The target is an HPr family phosphocarrier from Cardiobacteriaceae.

Target sequence: MQEKNLTLNNPSGLHARPAKDFVQLAKGFEANVTIVKDGNEYNGKSLMKLLQAGLSKGDQLVLKTDGADEADALEKLADYITNLAE

Starting nanobody, numbered sequentially along the chain: EVQVVESGGGLVQPGGSLRLSCAASGFSLSEGGYGVGWYRQAPGNQHERVAIITAYGLTAYPDSVKGRFTISRDNAKNTGYLQMNSLKSEDTAVYYCATLGVSVSDDDYEYWGQGTQVTVSS

Computed backbone of the complex, before any changes:
Amino acid sequence: MQEKNLTLNNPSGLHARPAKDFVQLAKGFEANVTIVKDGNEYNGKSLMKLLQAGLSKGDQLVLKTDGADEADALEKLADYITNLAE
Amino acid sequence: EVQVVESGGGLVQPGGSLRLSCAASGFSLSEGGYGVGWYRQAPGNQHERVAIITAYGLTAYPDSVKGRFTISRDNAKNTGYLQMNSLKSEDTAVYYCATLGVSVSDDDYEYWGQGTQVTVSS
């Protein structure tokens, strides 16, 4: 299992299109993907759960990956979040 | 009737190239908002991801194939592709394509093909 602390700096946070892209990318990995916000865990491969988390600009989260490709998954998903412009 | 079918596998020498196809039928990749993933499995191993392309064109590759493999899609032909260059014996596996569906209802289905064999051998 690997994890990384991230802050959402883009205007939209992880809503609508950014959330769909994240989930679709996450579903491509074998590792389990978890978003932790305020001590609550959300399935990063579920659009419904991710939208329920309410991830907005300025929010801090922990990205967790656990599985055979956990290192690659963490790198790619964290890069996606860090490089979000919208 | 809803399915994806891989093609383009075969026997090739080290250093060679192959282009795999993932043809979807019974549904639209683009209208359904599906991404495409390519995975491979050698005997006795778990599936390994070799490429992802999202509905919006974002791609991801593991280091083992980065720079050698290129995933693409042609929405007009309802088909995903994997261009494999500079093939090595380690690339020998059955290659599968799968859809990457996303919806707010979480009732997405992943459709997997039956696989196409790629053998890299002198």
């Amino acid at each position: 299992m690997q994890e990384k602390n991230l802050t959402l700096n883009n205007p939209s946070g992880l809503h609508a299109r950014p959330a769909k892209d994240f989930v679709q990318l996450a579903k491509g990995f074998e590792a389990n993907v978890t978003i932790v916000k305020d001590g609550n865990e959300y399935n990063g491969k579920s659009l419904m759960k991710l939208l329920q988390a309410g991830l907005s600009k300025g929010d801090q989260l922990v990205l967790k990956t656990d599985g055979a490709d956990e290192a690659d998954a963490l790198e790619k998903l964290a890069d996606y979040i860090t490089n979000l412009a919208e | 009737e809803v399915q994806v079918v891989e093609s383009g596998g075969g026997l090739v020498q080290p250093g060679g190239s192959l282009r795999l196809s993932c043809a979807a039928s019974g549904f639209s990749l683009s209208e359904g908002g599906y991404g495409v993933g390519w995975y491979r499995q050698a005997p006795g191993n778990q599936h390994e991801r070799v490429a992802i392309i999202t509905a919006y064109g974002l791609t991801a590759y593991p280091d083992s194939v980065k720079g050698r493999f290129t995933i693409s899609r042609d929405n007009a032909k309802n088909t995903g592709y994997l261009q494999m260059n500079s093939l090595k014996s380690e690339d020998t596996a059955v290659y599968y394509c799968a859809t990457l569906g996303v919806s707010v209802s979480d009732d997405d289905y992943e459709y997997w093909g039956q696989g196409t064999q790629v053998t890299v051998s002198s």

All structures and outcomes here are computed predictions, not measurements, and real binding may differ.

## Asp106 in CDR3

The binder's Asp106 hydrogen-bonds to target Ser46 and rests against Met48. Does D106T increase predicted binding, decrease it or leave it unchanged?

It is essentially unchanged, so the starting design stays. Threonine finds no lasting contact, which suggests that the aspartate's contacts contribute little.

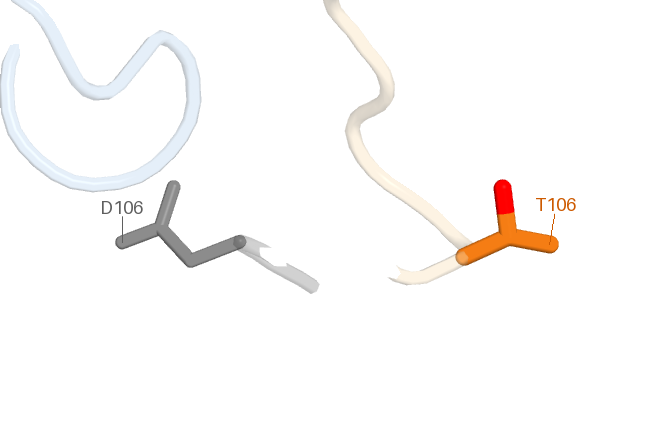
D106T, with the old binder laid onto the new pose, has the old side chain gray and the new one orange; target residues, blue elsewhere, are too distant to draw. Only one of the repeated predictions is pictured each time, with dashes for its possible hydrogen bonds; the description keeps to bonds found in a majority of the models.

## Tyr61 and Val102

In CDR2, Tyr61 grazes target Asp72 and Lys76, while CDR3's Val102 lies against target Val23, Gln24 and Leu47. How would you characterise Y61R/V102A?

Predicted binding is about the same, and neither change is kept. Arg61 only brushes target Lys76. Ala102 gives up target Leu47 but meets Lys20, perhaps an even trade.

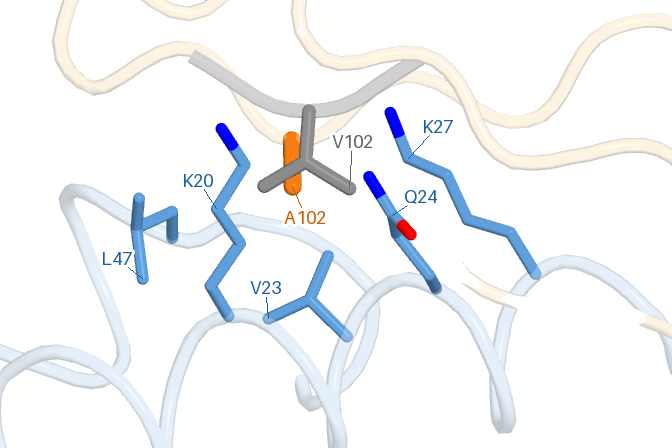
V102A is shown with target Lys20, Val23, Gln24, Lys27 and Leu47.

## Leu58 in CDR2

The binder's Leu58 sits against Leu25 and Tyr80 on the target's helices. If you were ordering L58Y, would you expect better or worse binding?

Far better, the prediction says, and this becomes the best design so far. Tyr58 keeps both contacts and hydrogen-bonds to target Asp79, while the binder's Arg49 and Ala55 gain hydrogen bonds of their own. The larger ring probably seats CDR2 more snugly.

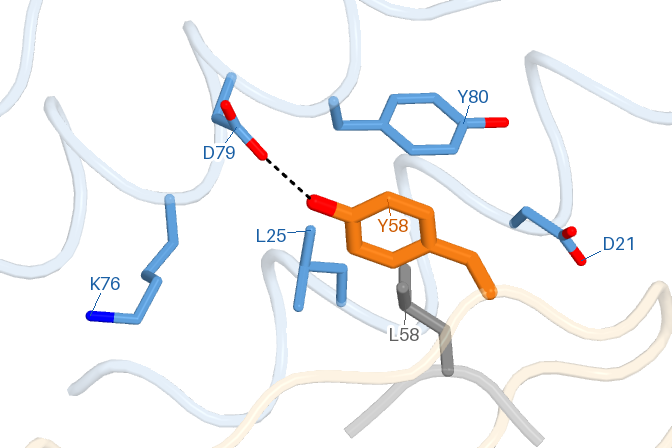
L58Y is shown with target Leu25, Asp79 and Tyr80.

## Ala55 and Tyr58

The backbone of CDR2's Ala55 hydrogen-bonds to target Asp21 and Gln24, and Tyr58 has the contacts just described. Does A55Q/Y58L raise predicted binding, lower it or neither?

It lowers it sharply. Gln55 loses the bond to target Asp21, and Leu58 loses target Leu25 and Asp79. Undoing the tyrosine could explain the drop, so the glutamine's share is unknown.

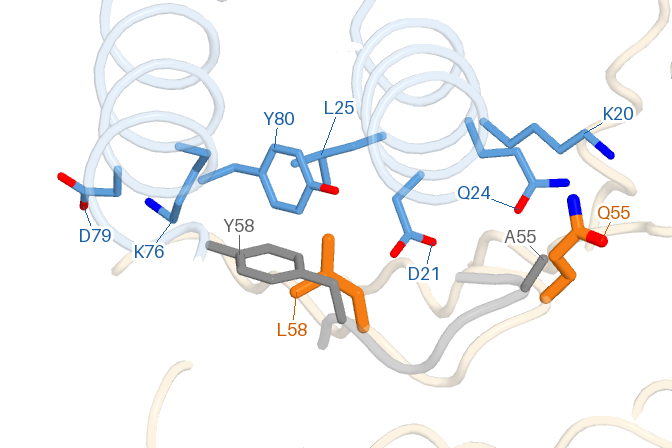
A55Q/Y58L is shown with target Asp21, Gln24, Leu25, Asp79 and Tyr80.

## Thr54 in CDR2

In the best design so far, Thr54 touches and hydrogen-bonds to target Asp21. What do you make of T54K?

Predicted binding is severely impaired. Lysine beside an aspartate sounds attractive, but no reliable pose emerges, so there are no contacts to read. The long side chain may simply lack room.

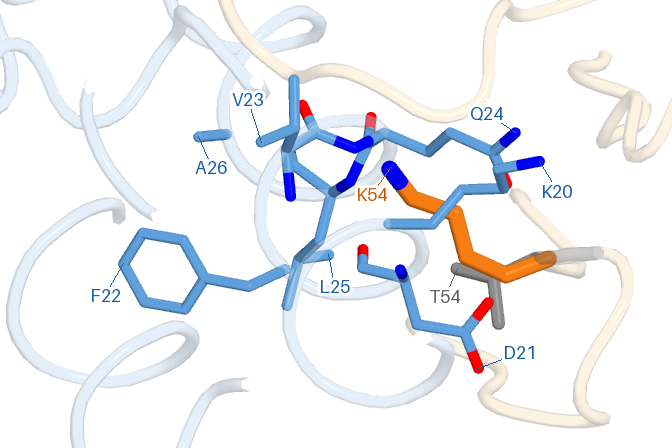
T54K is laid onto the earlier design's pose, among target residues Lys20 to Ala26.

## Ala55 in CDR2

The binder's Ala55 holds target Asp21 and Gln24 through its backbone. Would A55K be worth ordering?

No, it is predicted to bind far worse. Lys55 loses the bond to target Asp21 and brings its positive charge near target Lys20. Repulsion plausibly unsettles the loop.

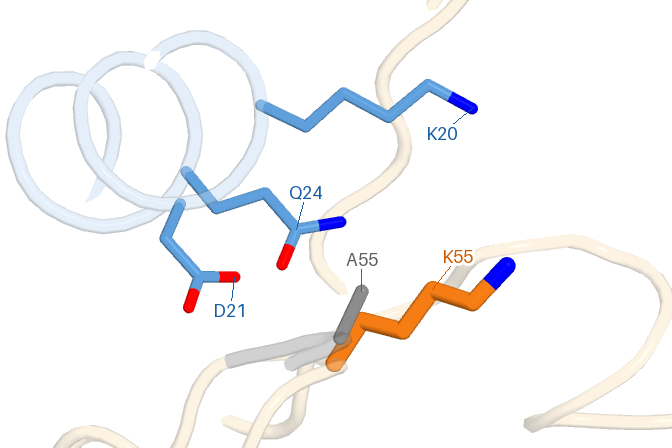
A55K is shown with target Lys20, Asp21 and Gln24.

## Thr54 and Tyr58

The binder's Thr54 bonds to target Asp21, and its Tyr58 meets target Leu25, Asp79 and Tyr80. Does T54V/Y58W move predicted binding up, down or nowhere?

It hardly moves, and the pair is not kept. Val54 contacts target Asp21, Gln24 and Leu25, while Trp58 covers target Asp79, Tyr80 and Asn83. Both side-chain hydrogen bonds vanish, so packing may be able to stand in for them.

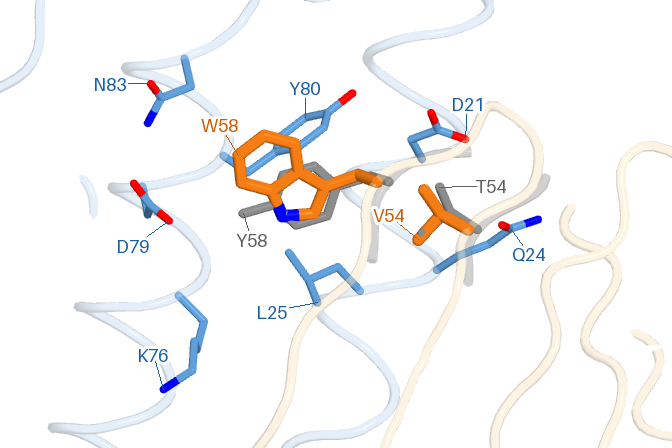
T54V/Y58W is shown with target Asp21, Gln24, Leu25, Asp79, Tyr80 and Asn83.

## Tyr34 and Val104

CDR1's Tyr34 skims target Gln24, and CDR3's Val104 leans on target Leu47. How does Y34V/V104L fare?

Modelled binding stays about level, so the design stands. Both new residues keep the old partners, suggesting that exact size matters little at these positions.

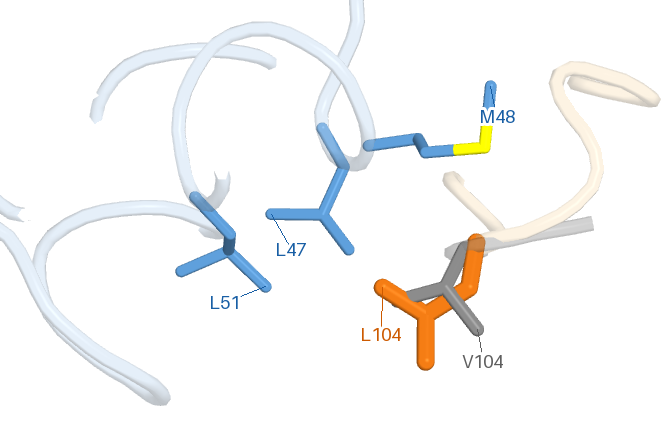
V104L is shown with target Leu47, Met48 and Leu51.

## Thr54 and Leu100

The binder's Thr54 bonds to target Asp21. CDR3's Leu100 presses on target Gln24 and Lys27, and its backbone bonds to that glutamine. Would you order T54S/L100V?

The prediction argues against it, with much weaker binding. Ser54 retains threonine's contacts, but Val100 keeps only the backbone bond. Valine's shorter reach is a likely cause, though the methyl group lost at 54 may also matter.

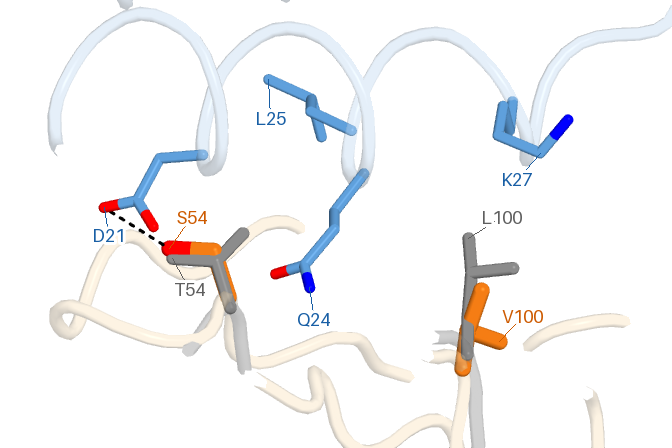
T54S/L100V is shown with target Asp21, Gln24, Leu25 and Lys27.

## Gly101 and Asp106

In CDR3, Gly101 now has no stable partner, and Asp106 just reaches target Met48. Is predicted binding higher, lower or unchanged with G101M/D106G?

It is higher, and both changes carry forward. Met101 merely grazes target Gln24 and Gly106 holds nothing steadily, so their own contacts do not explain the gain. The binder's Val102 adds target Lys20 and Lys27, hinting that the loop settles differently.

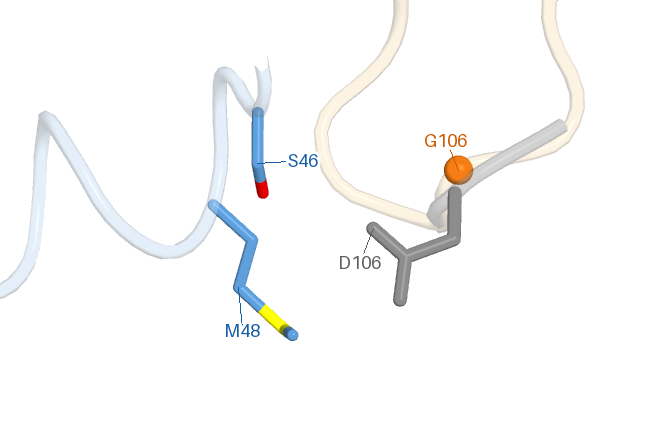
D106G is shown with target Ser46 and Met48.

## Tyr58 and Leu100

The binder's Tyr58 meets target Leu25, Asp79 and Tyr80, and its Leu100 lies on target Gln24 and Lys27. How would you describe the effect of Y58P/L100I?

Predicted binding is impaired. Pro58 touches target Asp21 and Tyr80 but loses Leu25 and Asp79. Ile100 keeps its backbone bond to target Gln24 but no longer packs there. Either loss could be responsible.

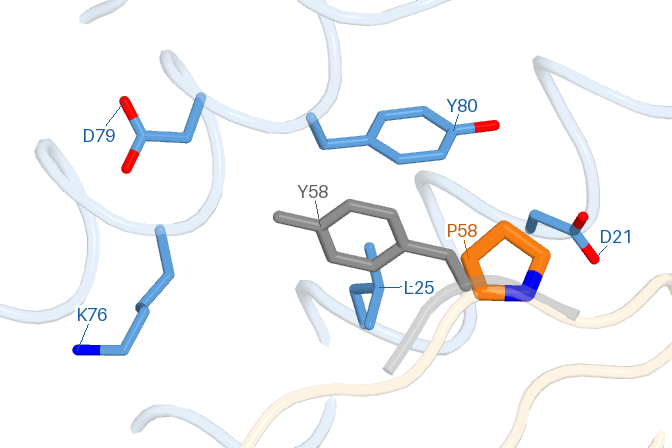
Y58P is shown with target Asp21, Leu25, Asp79 and Tyr80.

## Gly35 in CDR1

The binder's Gly35 makes a backbone hydrogen bond to target Gln24. Should G35A bind better or worse than the best design so far?

Neither, by this prediction, and it is set aside. Ala35 exchanges the bond for packing against the same glutamine, apparently at little net cost.

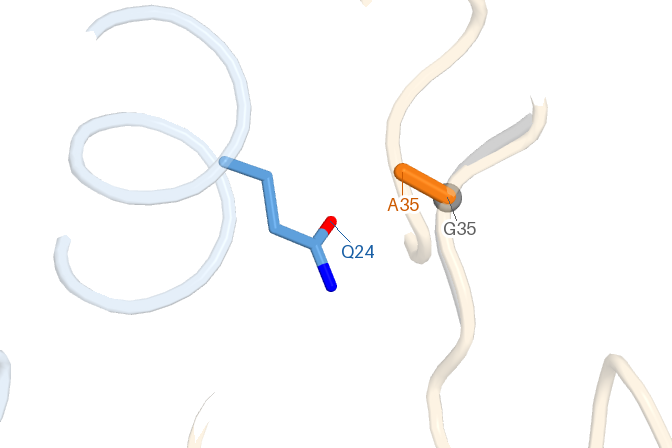
G35A is shown with target Gln24.

## Thr54 and Tyr58 again

The binder's Thr54 still bonds to target Asp21, and its Tyr58 to target Asp79 beside Leu25 and Tyr80. Does T54Y/Y58R strengthen predicted binding, weaken it or leave it alone?

It weakens it greatly, and no dependable pose is found. As with lysine, bulk at 54 may be the trouble, although the arginine could contribute.

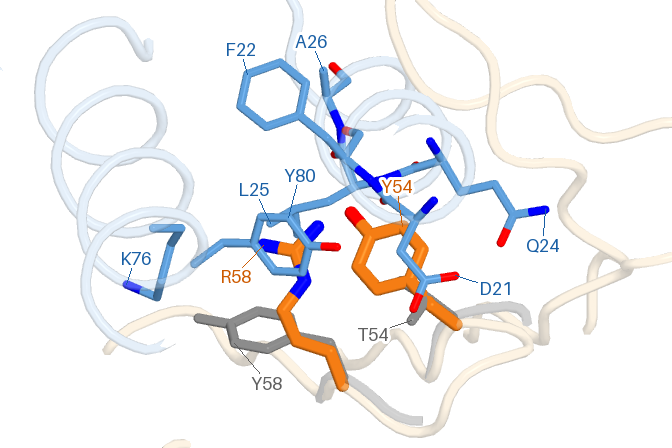
T54Y/Y58R is laid onto the earlier design's pose, near target Asp21, Gln24, Leu25, Lys76 and Tyr80.

## Gly35 and Ala60

The binder's Gly35 bonds to target Gln24, while CDR2's Ala60 scarcely reaches target Leu25 and Lys76. What do you expect of G35A/A60L?

Predicted binding improves, giving a new best design so far. Ala35 again rests on target Gln24, and Leu60 fits against target Leu25, Phe29 and Lys76. The binder's Asp63 gains a salt bridge to that lysine, though Tyr58 loses its bond to target Asp79. Since G35A alone makes little difference, leucine covering this largely nonpolar patch probably drives the gain.

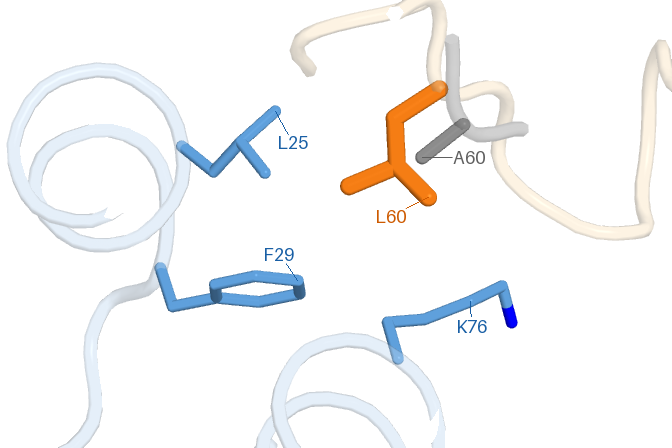
A60L is shown with target Leu25, Phe29 and Lys76.

## Ile52 and Val102

CDR2's Ile52 contacts target Gln24 and Leu25, and CDR3's Val102 nestles among target Lys20, Val23, Gln24, Lys27 and Leu47. Is I52V/V102I a mutant to order?

No, predicted binding drops. Ile102 keeps the same partners, whereas Val52 only brushes target Leu25. Lost packing at 52 seems the likelier cause, but neither change is tested alone.

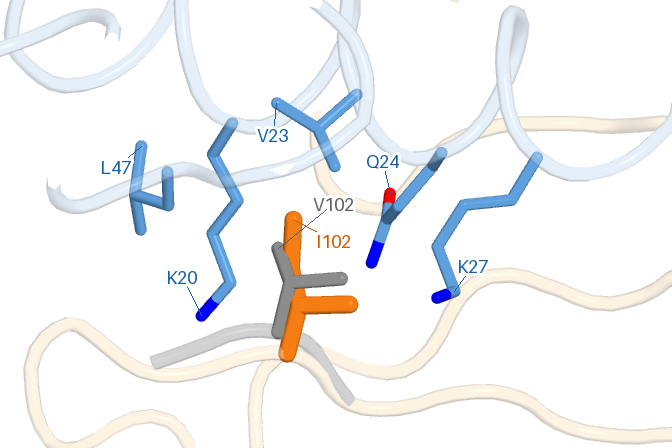
V102I is shown with target Lys20, Val23, Gln24, Lys27 and Leu47.

## Gly33 in CDR1

The binder's Gly33 bonds to target Gln24 through its backbone. Does predicted binding rise, fall or hold with G33L?

It roughly holds, and glycine stays. Leu33 preserves the bond and adds contact with target Lys20, but touching a flexible lysine may be worth little.

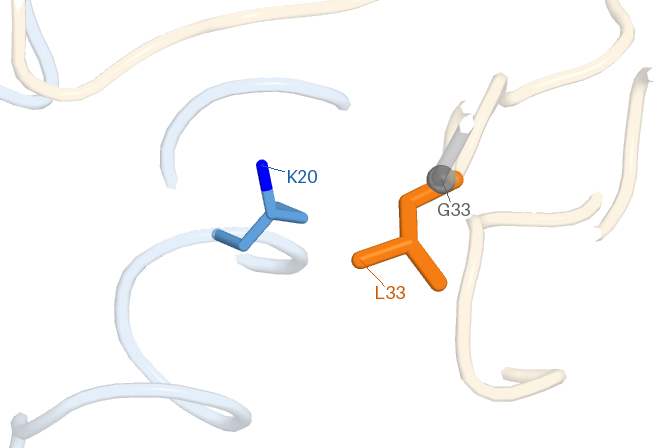
G33L is shown with target Lys20.

## Tyr34 and Tyr56

The binder's Tyr34 skims target Gln24, while CDR2's Tyr56 lies across target Arg17, Lys20 and Asp21. How would you judge Y34N/Y56L?

Predicted binding is badly impaired. Asn34 remains marginal, and Leu56 keeps its backbone bond to target Asp21 but loses Lys20. Position 34 accepts valine in an earlier pair, so suspicion falls on the missing ring at 56, whose flat face suits long basic side chains. The asparagine cannot be ruled out.

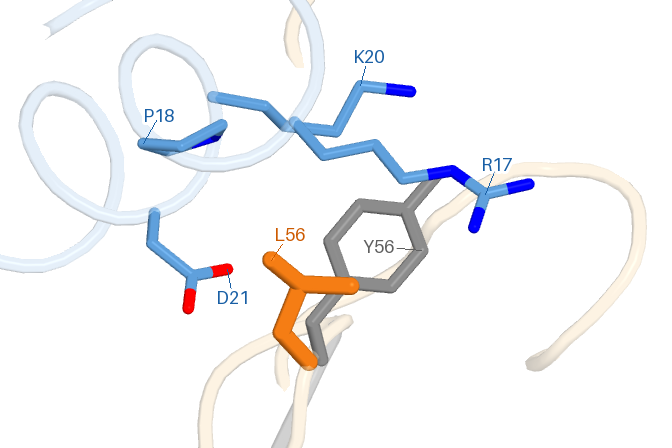
Y56L is shown with target Arg17, Pro18, Lys20 and Asp21.

## Leu60 and Val104

The binder's Leu60 covers target Leu25, Phe29 and Lys76, and its Val104 touches target Leu47. Would L60A/V104L be a better or worse choice?

Worse, as modelled binding falls. Ala60 hardly reaches target Leu25, and the binder's Asp63 loses its salt bridge. Leu104 adds target Met48, apparently too little to compensate, which supports a role for leucine at 60.

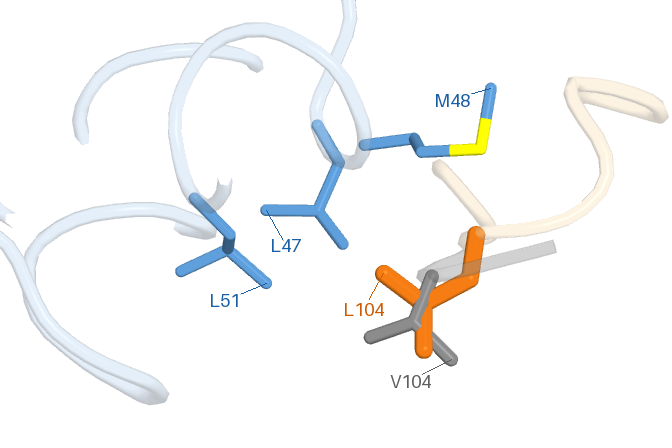
V104L is shown with target Leu47, Met48 and Leu51.

## What this target wants

The best design overall carries G35A/L58Y/A60L/G101M/D106G and is predicted to bind far better than the start.

Final sequence: EVQVVESGGGLVQPGGSLRLSCAASGFSLSEGGYAVGWYRQAPGNQHERVAIITAYGYTLYPDSVKGRFTISRDNAKNTGYLQMNSLKSEDTAVYYCATLMVSVSGDDYEYWGQGTQVTVSS

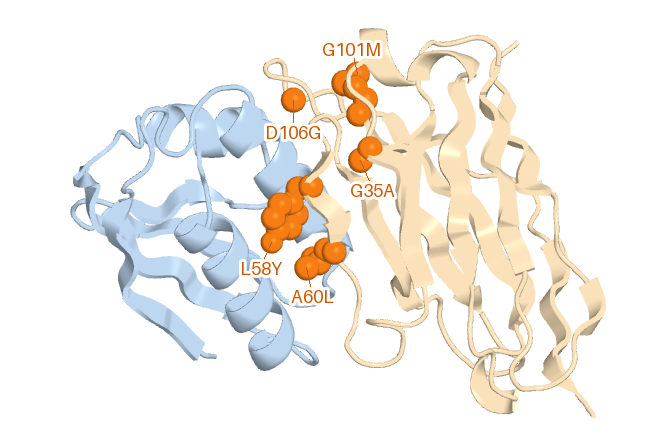
The final complex shows the target in pale blue and the binder in pale orange, with side chains that differ from the start as orange spheres.

The predictions favor a binder that grips the target helix around Asp21, Gln24 and Leu25, with backbone hydrogen bonds from binder positions 33, 55, 56 and 100. In CDR2 they favor an aromatic ring at 58 against target Tyr80, leucine at 60 against target Leu25 and Phe29, and small residues at 54 and 55. Paired changes suggest, less firmly, keeping the binder's Ile52, Tyr56 and Leu100, and taking Met101 and Gly106 together. Nonpolar side chains at 102 and 104 cover target Leu47, with some apparent freedom in size.

The predictions disfavor bulk at binder position 54, positive charge at 55 beside target Lys20, and trimming the side chains that cover target Leu25.